Editing a minibinder against a DUF427 protein

The binder covered a surface of the DUF427 domain-containing protein from Nonomuraea terrae made up of a loop rich in ring-bearing side chains, neighbouring strands and a short helical stretch with basic and polar residues.

Target sequence: MKAVAGETVVAEAANEAVVMMEGNVYFPPDSVVAGVLRDSATPYTCPWKGRAQYHDVLVGETVLNDGAWSYPDVNKSAAARVGRDFSGYVAFDGRQVRIEV

Starting binder, 91 residues: SELMKKYKKLLREKGRKFLMKKKDELIKKYGFKNEEELFEFAENKLEENIEDSVDILKVNYDLENMTEEQLEKLFEEFAYDQVIYYLRGGQ

Modelled complex:
């Protein structure tokens, strides 16, 4: 699977390495291209996954505001529900970043 | 069970409290027509998920060993996060 912003691949992982949740693809942190994410101050907490960290996606001179998010410290119940600890995995906003299988 | 009824009641109360406190902001931000539309949406979502919400709390916290004050605070914080989660459509 690939995450593509315009014509730029910003993440790529094998299908079995990603986690699928609520219609979003969560990429392992080591599958995200270095330097494309910048932390955003946008606050959000999911009641079952935990506190989110929003990221801007940086592609050349283009900034996709809040184009991605992650859960740095996934709740115990969420990891158990999914069967994997997805802490630090990155999902992309489908309105700004395209997913290619 | 009576304990399960207590927890559900507490979540409903804290959810409604949050909506009352923030209604003007939430109506504007999420494009509701009025207070009635906001409350109907948010409280229906809470009821659809009430058992799962209590289960999440029970898995993550030792609720039976909390003081009443600790329980009130926890449920208030959880209800705030949950209302926002519903309004955002999950994520």
């Amino acid at each position: 699977m690939k995450a593509v912003a315009g014509e730029t691949v910003v993440a790529e992982a094998a299908n079995e390495a990603v986690v699928m949740m609520e219609g979003n693809v969560y990429f392992p942190p080591d599958s995200v291209v270095a330097g494309v994410l910048r932390d955003s101050a946008t606050p959000y907490t999911c009641p079952w996954k935990g506190r989110a960290q929003y990221h801007d996606v940086l592609v050349g001179e283009t900034v996709l505001n809040d184009g991605a998010w992650s859960y740095p410290d996934v709740n115990k119940s969420a990891a158990a529900r999914v069967g994997r600890d997805f802490s630090g995995y990155v999902a992309f906003d489908g309105r700004q970043v395209r997913i290619e299988v | 069970s009576e304990l399960m009824k207590k927890y559900k009641k507490l979540l409903r109360e804290k959810g409604r409290k949050f909506l009352m406190k923030k209604k003007d902001e939430l109506i504007k931000k999420y494009g509701f027509k009025n207070e009635e539309e906001l409350f109907e949406f948010a409280e229906n979502k809470l009821e659809e998920n009430i058992e799962d919400s209590v289960d999440i709390l029970k898995v993550n916290y030792d609720l039976e060993n909390m003081t009443e004050e600790q329980l009130e605070k926890l449920f208030e914080e959880f209800a705030y996060d949950q209302v926002i989660y519903y309004l955002r459509g999950g994520q």

The binder's second helix met target Trp48, Ser77 and Arg81. Its third helix lay along the target loop from Tyr44 to Trp48, and its tail reached target Lys49, Tyr54, Trp69 and Tyr71. All structures and effects described here were computed, and none was measured. Each mutant was made from, and compared with, the best design up to that point, called the parent sequence.

1. The D81N/Q91L mutant was predicted to bind more tightly than the parent sequence. In the third helix, Asn81 rested on target Thr45 as aspartate had. At the binder's tip, Leu91 gave up glutamine's hydrogen bond to target Tyr54, kept the packing on Tyr44 and Trp69, and added a backbone hydrogen bond to Tyr44. Leucine plausibly suited these aromatic neighbours, although the effects of the two edits could not be separated. Both were carried forward.

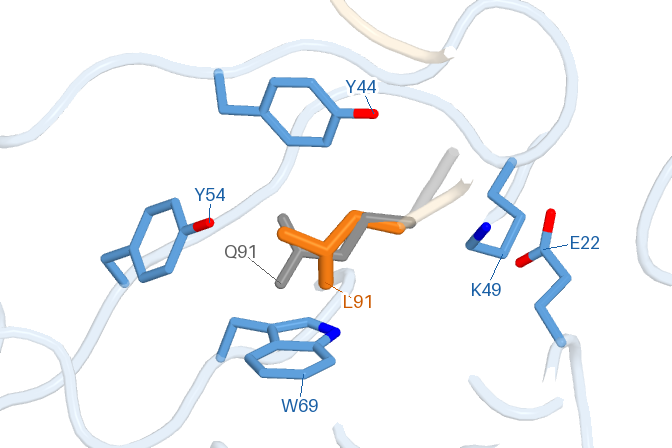
Q91L beside target Tyr44, Lys49, Tyr54 and Trp69, with the old side chain in gray, the new one in orange and target residues in blue. Only one of the repeated predictions is pictured each time, with dashes for its possible hydrogen bonds; the text goes by what most predictions agree on, which may be fewer bonds.

2. With G90K, the binder was predicted to bind far more loosely. Gly90, in the tail, had only grazed target Glu22, and the mutant could not be placed reliably on the target. A lysine might have been expected to pair with that glutamate, so the contacts offered no explanation. Glycine stayed.

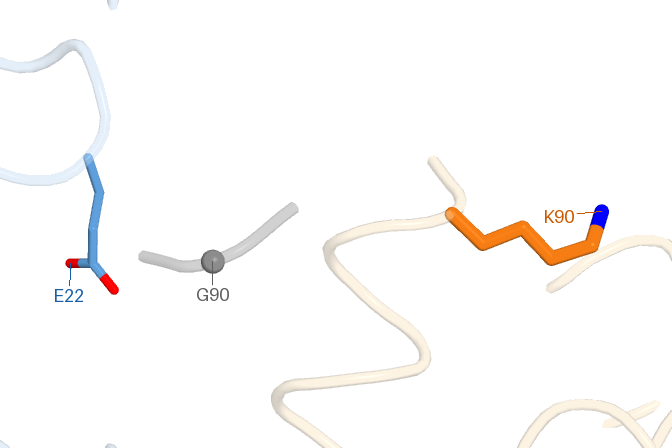
G90K near target Glu22, overlaid on the parent's pose.

3. Upon I56A, the modelled complex formed far less readily. Ile56, in the second helix, had packed against target Trp48, whereas the mutant had no dependable binding arrangement. Alanine's lone methyl group was probably too small to cover the broad indole ring. The edit was dropped.

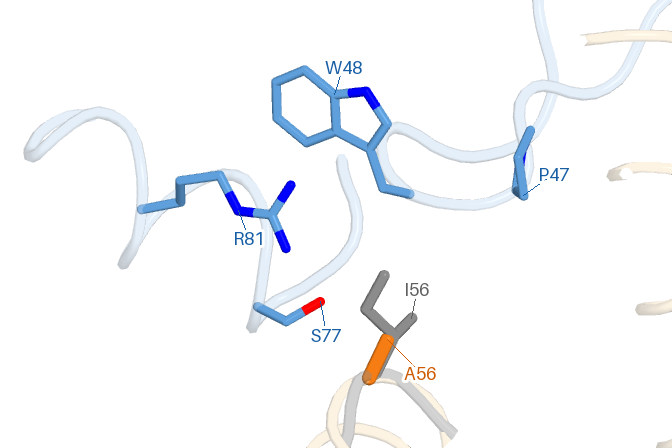
I56A overlaid on the parent's pose, near target Pro47, Trp48, Ser77 and Arg81.

4. R88T left the binder's predicted hold on the target much looser. From the third helix, Arg88 had lain against target Tyr44 and hydrogen-bonded to Tyr54. Arginine offers both a long surface for packing and a polar tip, and the short threonine likely could not do both jobs. The mutant's position on the target was uncertain, and arginine was retained.

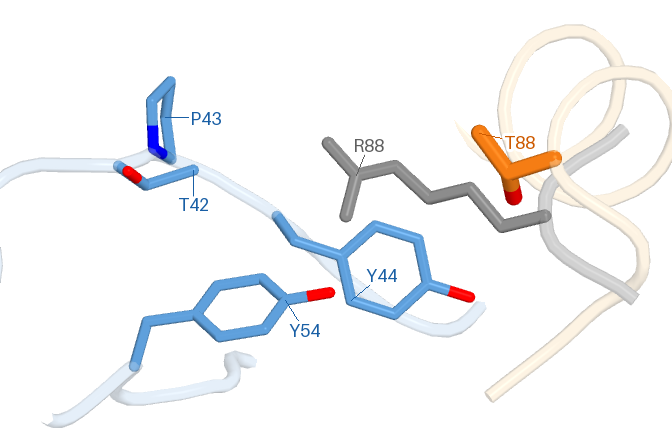
R88T with target Thr42, Pro43, Tyr44 and Tyr54.

5. The computed outcome of N60D was an improvement in binding. In the second helix, Asn60 had touched target Asn75 and hydrogen-bonded to the backbone of Lys76 and Ser77 and to the Ser77 side chain. Asp60 kept all of this and also packed on Ser77, while binder Asn81 gained contact with target Pro47. A carboxylate is a strong acceptor for backbone NH groups and hydroxyls, which may explain the gain. This mutant became the parent sequence.

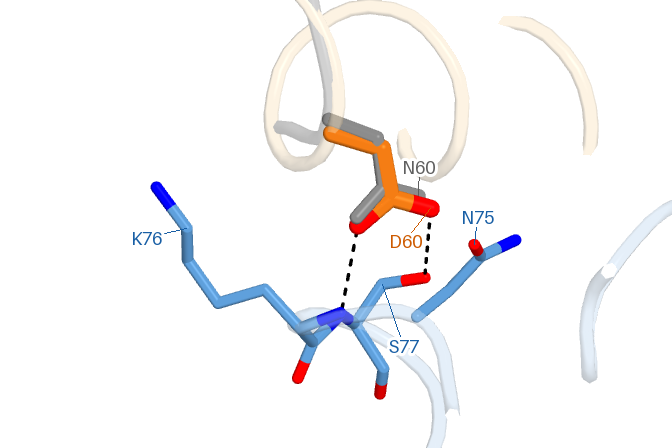
N60D with target Asn75, Lys76 and Ser77.

6. Predicted binding after V59E/N81E was greatly reduced. Binder Val59 had packed on target Lys76 and Ser77, and binder Asn81 on Thr45 and Pro47, but no trustworthy complex emerged for the mutant. Each edit put a longer, charged side chain at a packing site, where shedding water could be costly. Either or both might have been responsible, and neither was kept.

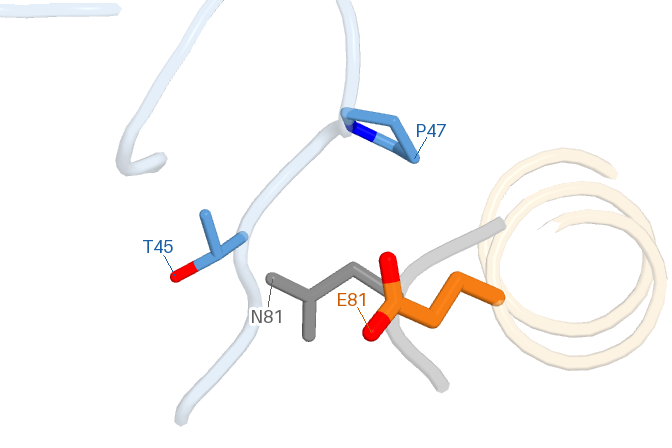
N81E with target Thr45 and Pro47.

7. The Q82Y mutant was predicted to bind less tightly than the parent sequence. Gln82, in the third helix, had packed on target Pro47, and tyrosine did the same. Aromatic rings often pair well with proline, but this one brought no new partner, and the contacts did not account for the loss. Glutamine stayed.

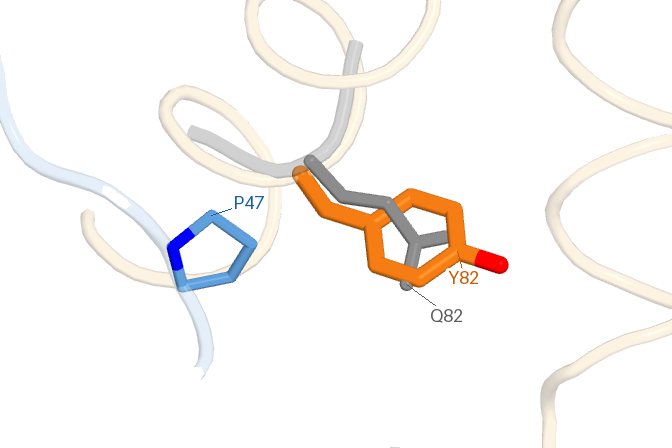
Q82Y beside target Pro47.

8. With G90I, the binder was expected to bind much like the parent sequence. Isoleucine turned glycine's glancing contact with target Glu22 into packing, while binder Asn81 lost its contact with target Pro47. The two changes may have cancelled. Since a sizeable side chain was tolerated here, bulk alone seemed an unlikely cause of the lysine result. The edit was not adopted.

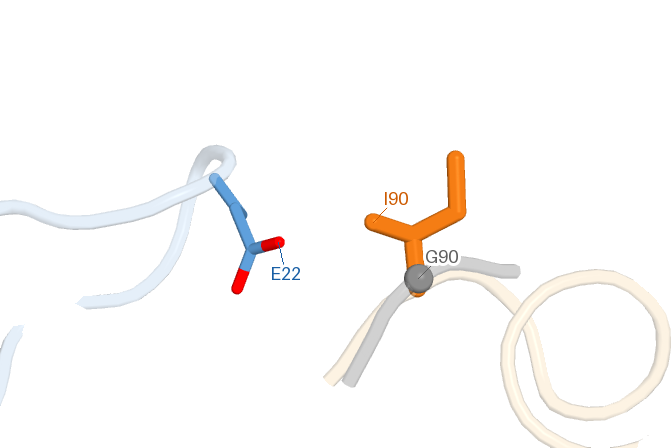
G90I beside target Glu22.

9. Upon Y85L, the complex was predicted to form far less readily. Tyr85, in the third helix, had hydrogen-bonded to target Glu22 and Trp48 and packed on both, as well as on Cys46 and Pro47. Leucine has neither the flat ring nor the hydroxyl, which probably explains why the mutant found no convincing placement. Tyrosine was retained.

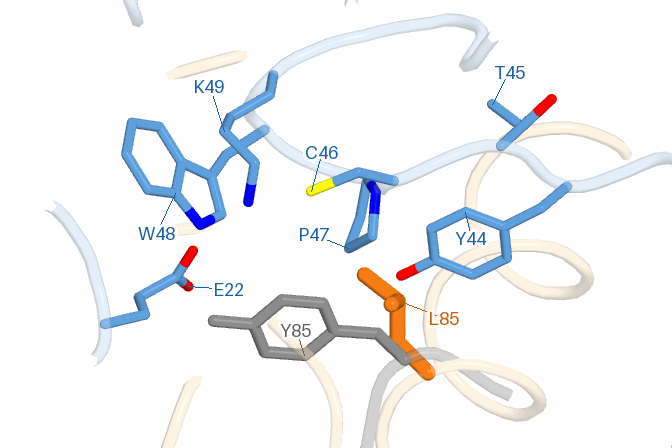
Y85L overlaid on the parent's pose, with target Glu22 and the loop from Tyr44 to Lys49.

10. I56V/R88F left the modelled hold on the target much looser. Binder Val56 still touched target Trp48, though with one carbon fewer than isoleucine. Binder Phe88 still packed on target Tyr44 but could not make the hydrogen bond to Tyr54. That missing bond fitted the earlier threonine result, yet the smaller residue at position 56 could also have contributed. Both edits were discarded.

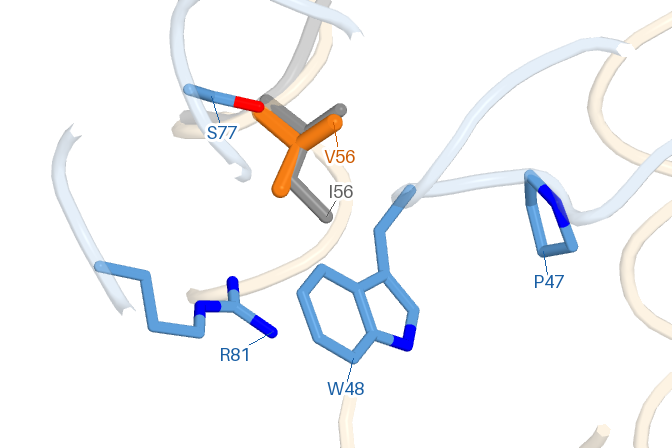
I56V near target Pro47, Trp48, Ser77 and Arg81.

11. The predicted outcome of D52N/D60E was a loss of binding. In the second helix, Asp52 had formed a salt bridge with target Arg81, whereas neutral Asn52 had no lasting contact. Binder Glu60 preserved the hydrogen bonds but shifted its packing from target Ser77 to Lys76, and binder Asn81 no longer touched target Pro47. The broken salt bridge was a plausible cause, though it was not tested alone. Both aspartates stayed.

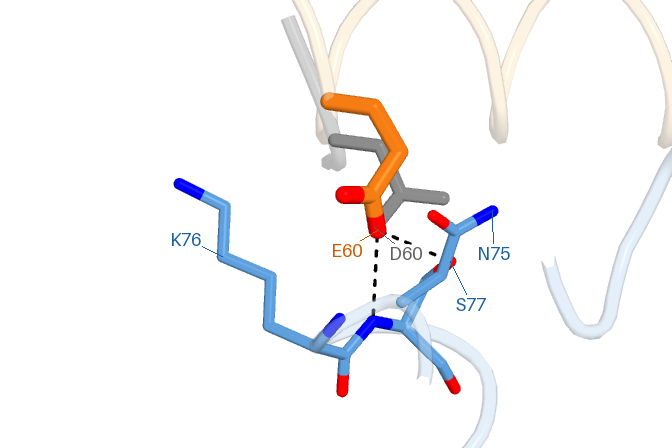
D60E with target Asn75, Lys76 and Ser77.

12. Computed binding after K73E was essentially unchanged. This third-helix position had no steady contact with the target as either lysine or glutamate, so reversing its charge apparently mattered little. The parent sequence was kept.

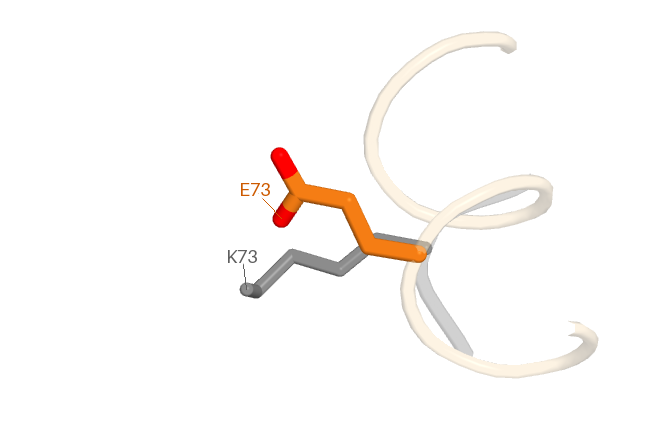
K73E, with no target residue close enough to be shown.

13. The E13K mutant was predicted to bind about as tightly as the parent sequence. Position 13, in the binder's first helix, lay away from the target before and after the edit, which probably left either charge with little to act on. The edit was not carried forward.

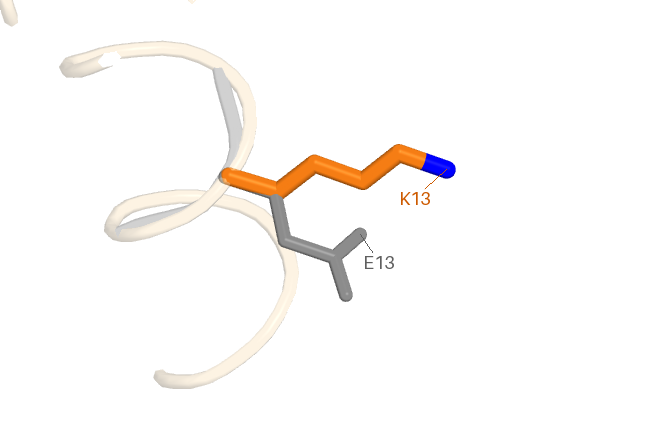
E13K, with no target residue near enough to appear.

14. With Q82V/G90M, the binder was predicted to bind more tightly. Binder Val82 packed on target Pro47 as glutamine had, offering a compact nonpolar surface to the proline ring. Binder Met90 brushed target Asn24 as well as the Glu22 that glycine had grazed. These modest contact changes did not reveal which edit helped. The double mutant became the parent sequence.

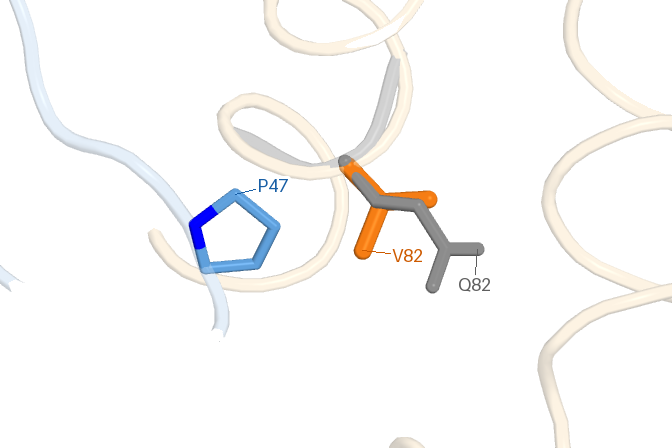
Q82V beside target Pro47.

15. Upon L91V, the modelled complex formed about as readily as before. Like leucine, binder Val91 packed on target Tyr44 and Trp69 and made backbone hydrogen bonds to Lys49 and Tyr71. It also showed a backbone bond to Tyr44 that leucine lacked in this parent's model. Either aliphatic side chain seemed adequate, and leucine stayed.

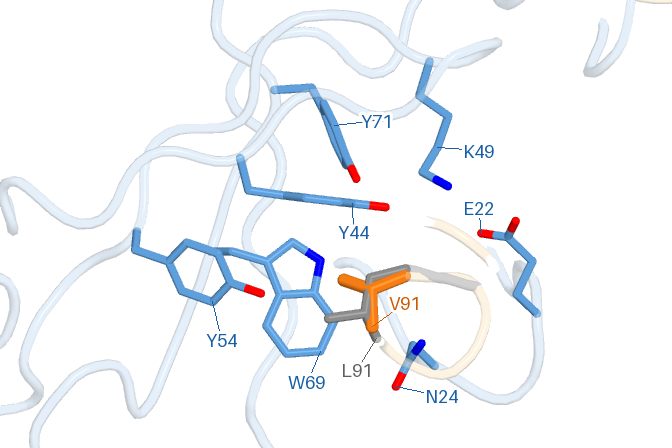
L91V among target Tyr44, Lys49, Tyr54, Trp69 and Tyr71.

16. M90G/L91Q left the predicted hold on the target looser. These edits restored the binder's original tail. Gly90 lost methionine's light touch on target Asn24, while Gln91 regained the hydrogen bond to target Tyr54 but no longer packed on Tyr44. The result suggested that the more hydrophobic tail was useful, without showing which position mattered more. Met90 and Leu91 were retained.

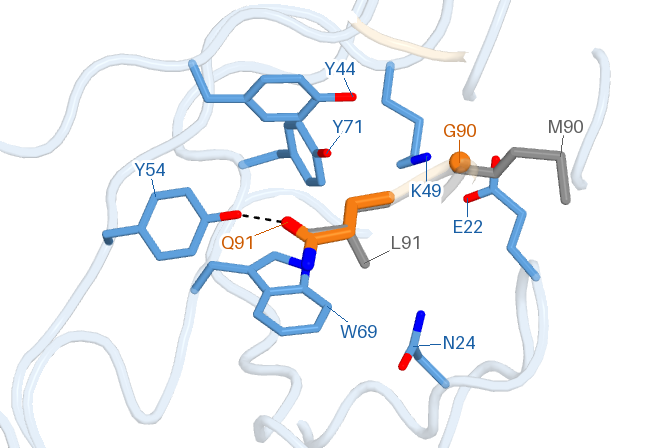
M90G/L91Q near target Glu22, Asn24, Tyr44, Tyr54 and Trp69.

17. The computed outcome of F41K was a loss of binding. Neither phenylalanine nor lysine at this second-helix position made steady contact with the target, so the interface gave no explanation. Phe41 may have supported the binder's own fold, a role that a charged side chain would fill poorly. The edit was dropped.

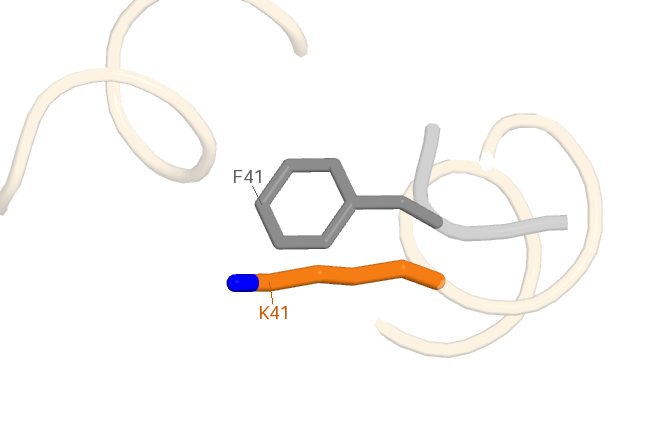
F41K, with no target residue close enough to be drawn.

18. Predicted binding after Y85L/L91W was greatly reduced. Binder Leu85 touched only target Pro47, losing tyrosine's packing and hydrogen bonds with Glu22 and Trp48, along with its contact with Cys46. Binder Trp91 kept target Tyr44 and the backbone bond to Lys49 but lost Trp69 and Tyr71. Y85L alone had already caused a large predicted loss, so tryptophan's share was unclear. Neither edit was kept.

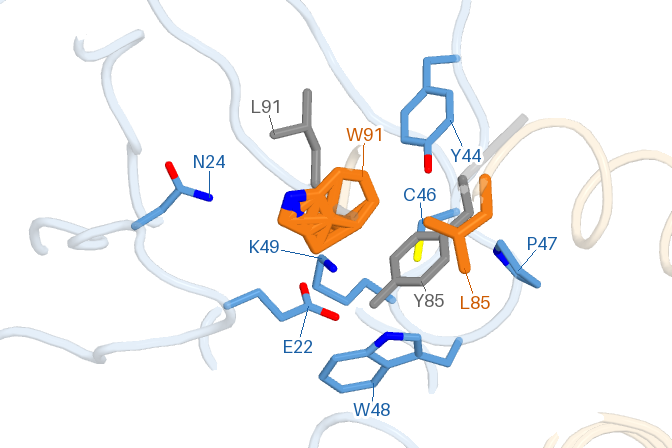
Y85L/L91W with target Glu22, Tyr44, Pro47, Trp48 and Lys49.

The best design overall was mutant 14, which carried N60D/D81N/Q82V/G90M/Q91L and was predicted to bind far better than the starting binder, with a confidently modelled interface.

Final sequence: SELMKKYKKLLREKGRKFLMKKKDELIKKYGFKNEEELFEFAENKLEENIEDSVDILKVDYDLENMTEEQLEKLFEEFAYNVVIYYLRGML

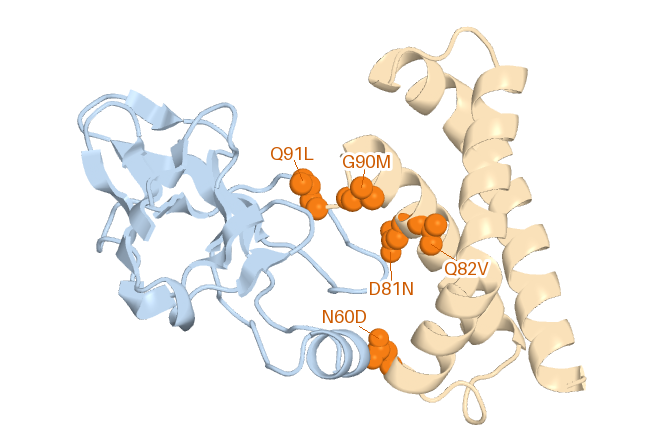
The whole final complex, with the target in pale blue, the binder in pale orange and the side chains that differ from the start as orange spheres.

The predictions favored a binder that held the target's Tyr44 to Trp48 loop with three side chains: isoleucine at 56 against Trp48, tyrosine at 85 to pack on the loop and bond to Glu22 and Trp48, and arginine at 88 to span Tyr44 and Tyr54. Aspartate was preferred at binder position 60, facing target Lys76 and Ser77. With less direct evidence, so was aspartate at 52, opposite target Arg81.

Around these anchors, the models favored uncharged packing residues: binder Val59 on target Ser77, binder Asn81 and Val82 by target Pro47, and leucine or valine at 91 against target Tyr44 and Trp69, with the backbone there bonding to Lys49 and Tyr71. Methionine was accommodated at binder position 90. The predictions argued against shortening the side chains at 56, 85 or 88, against tyrosine at 82, against paired glutamates at 59 and 81, and against lysine at 90 or in place of Phe41.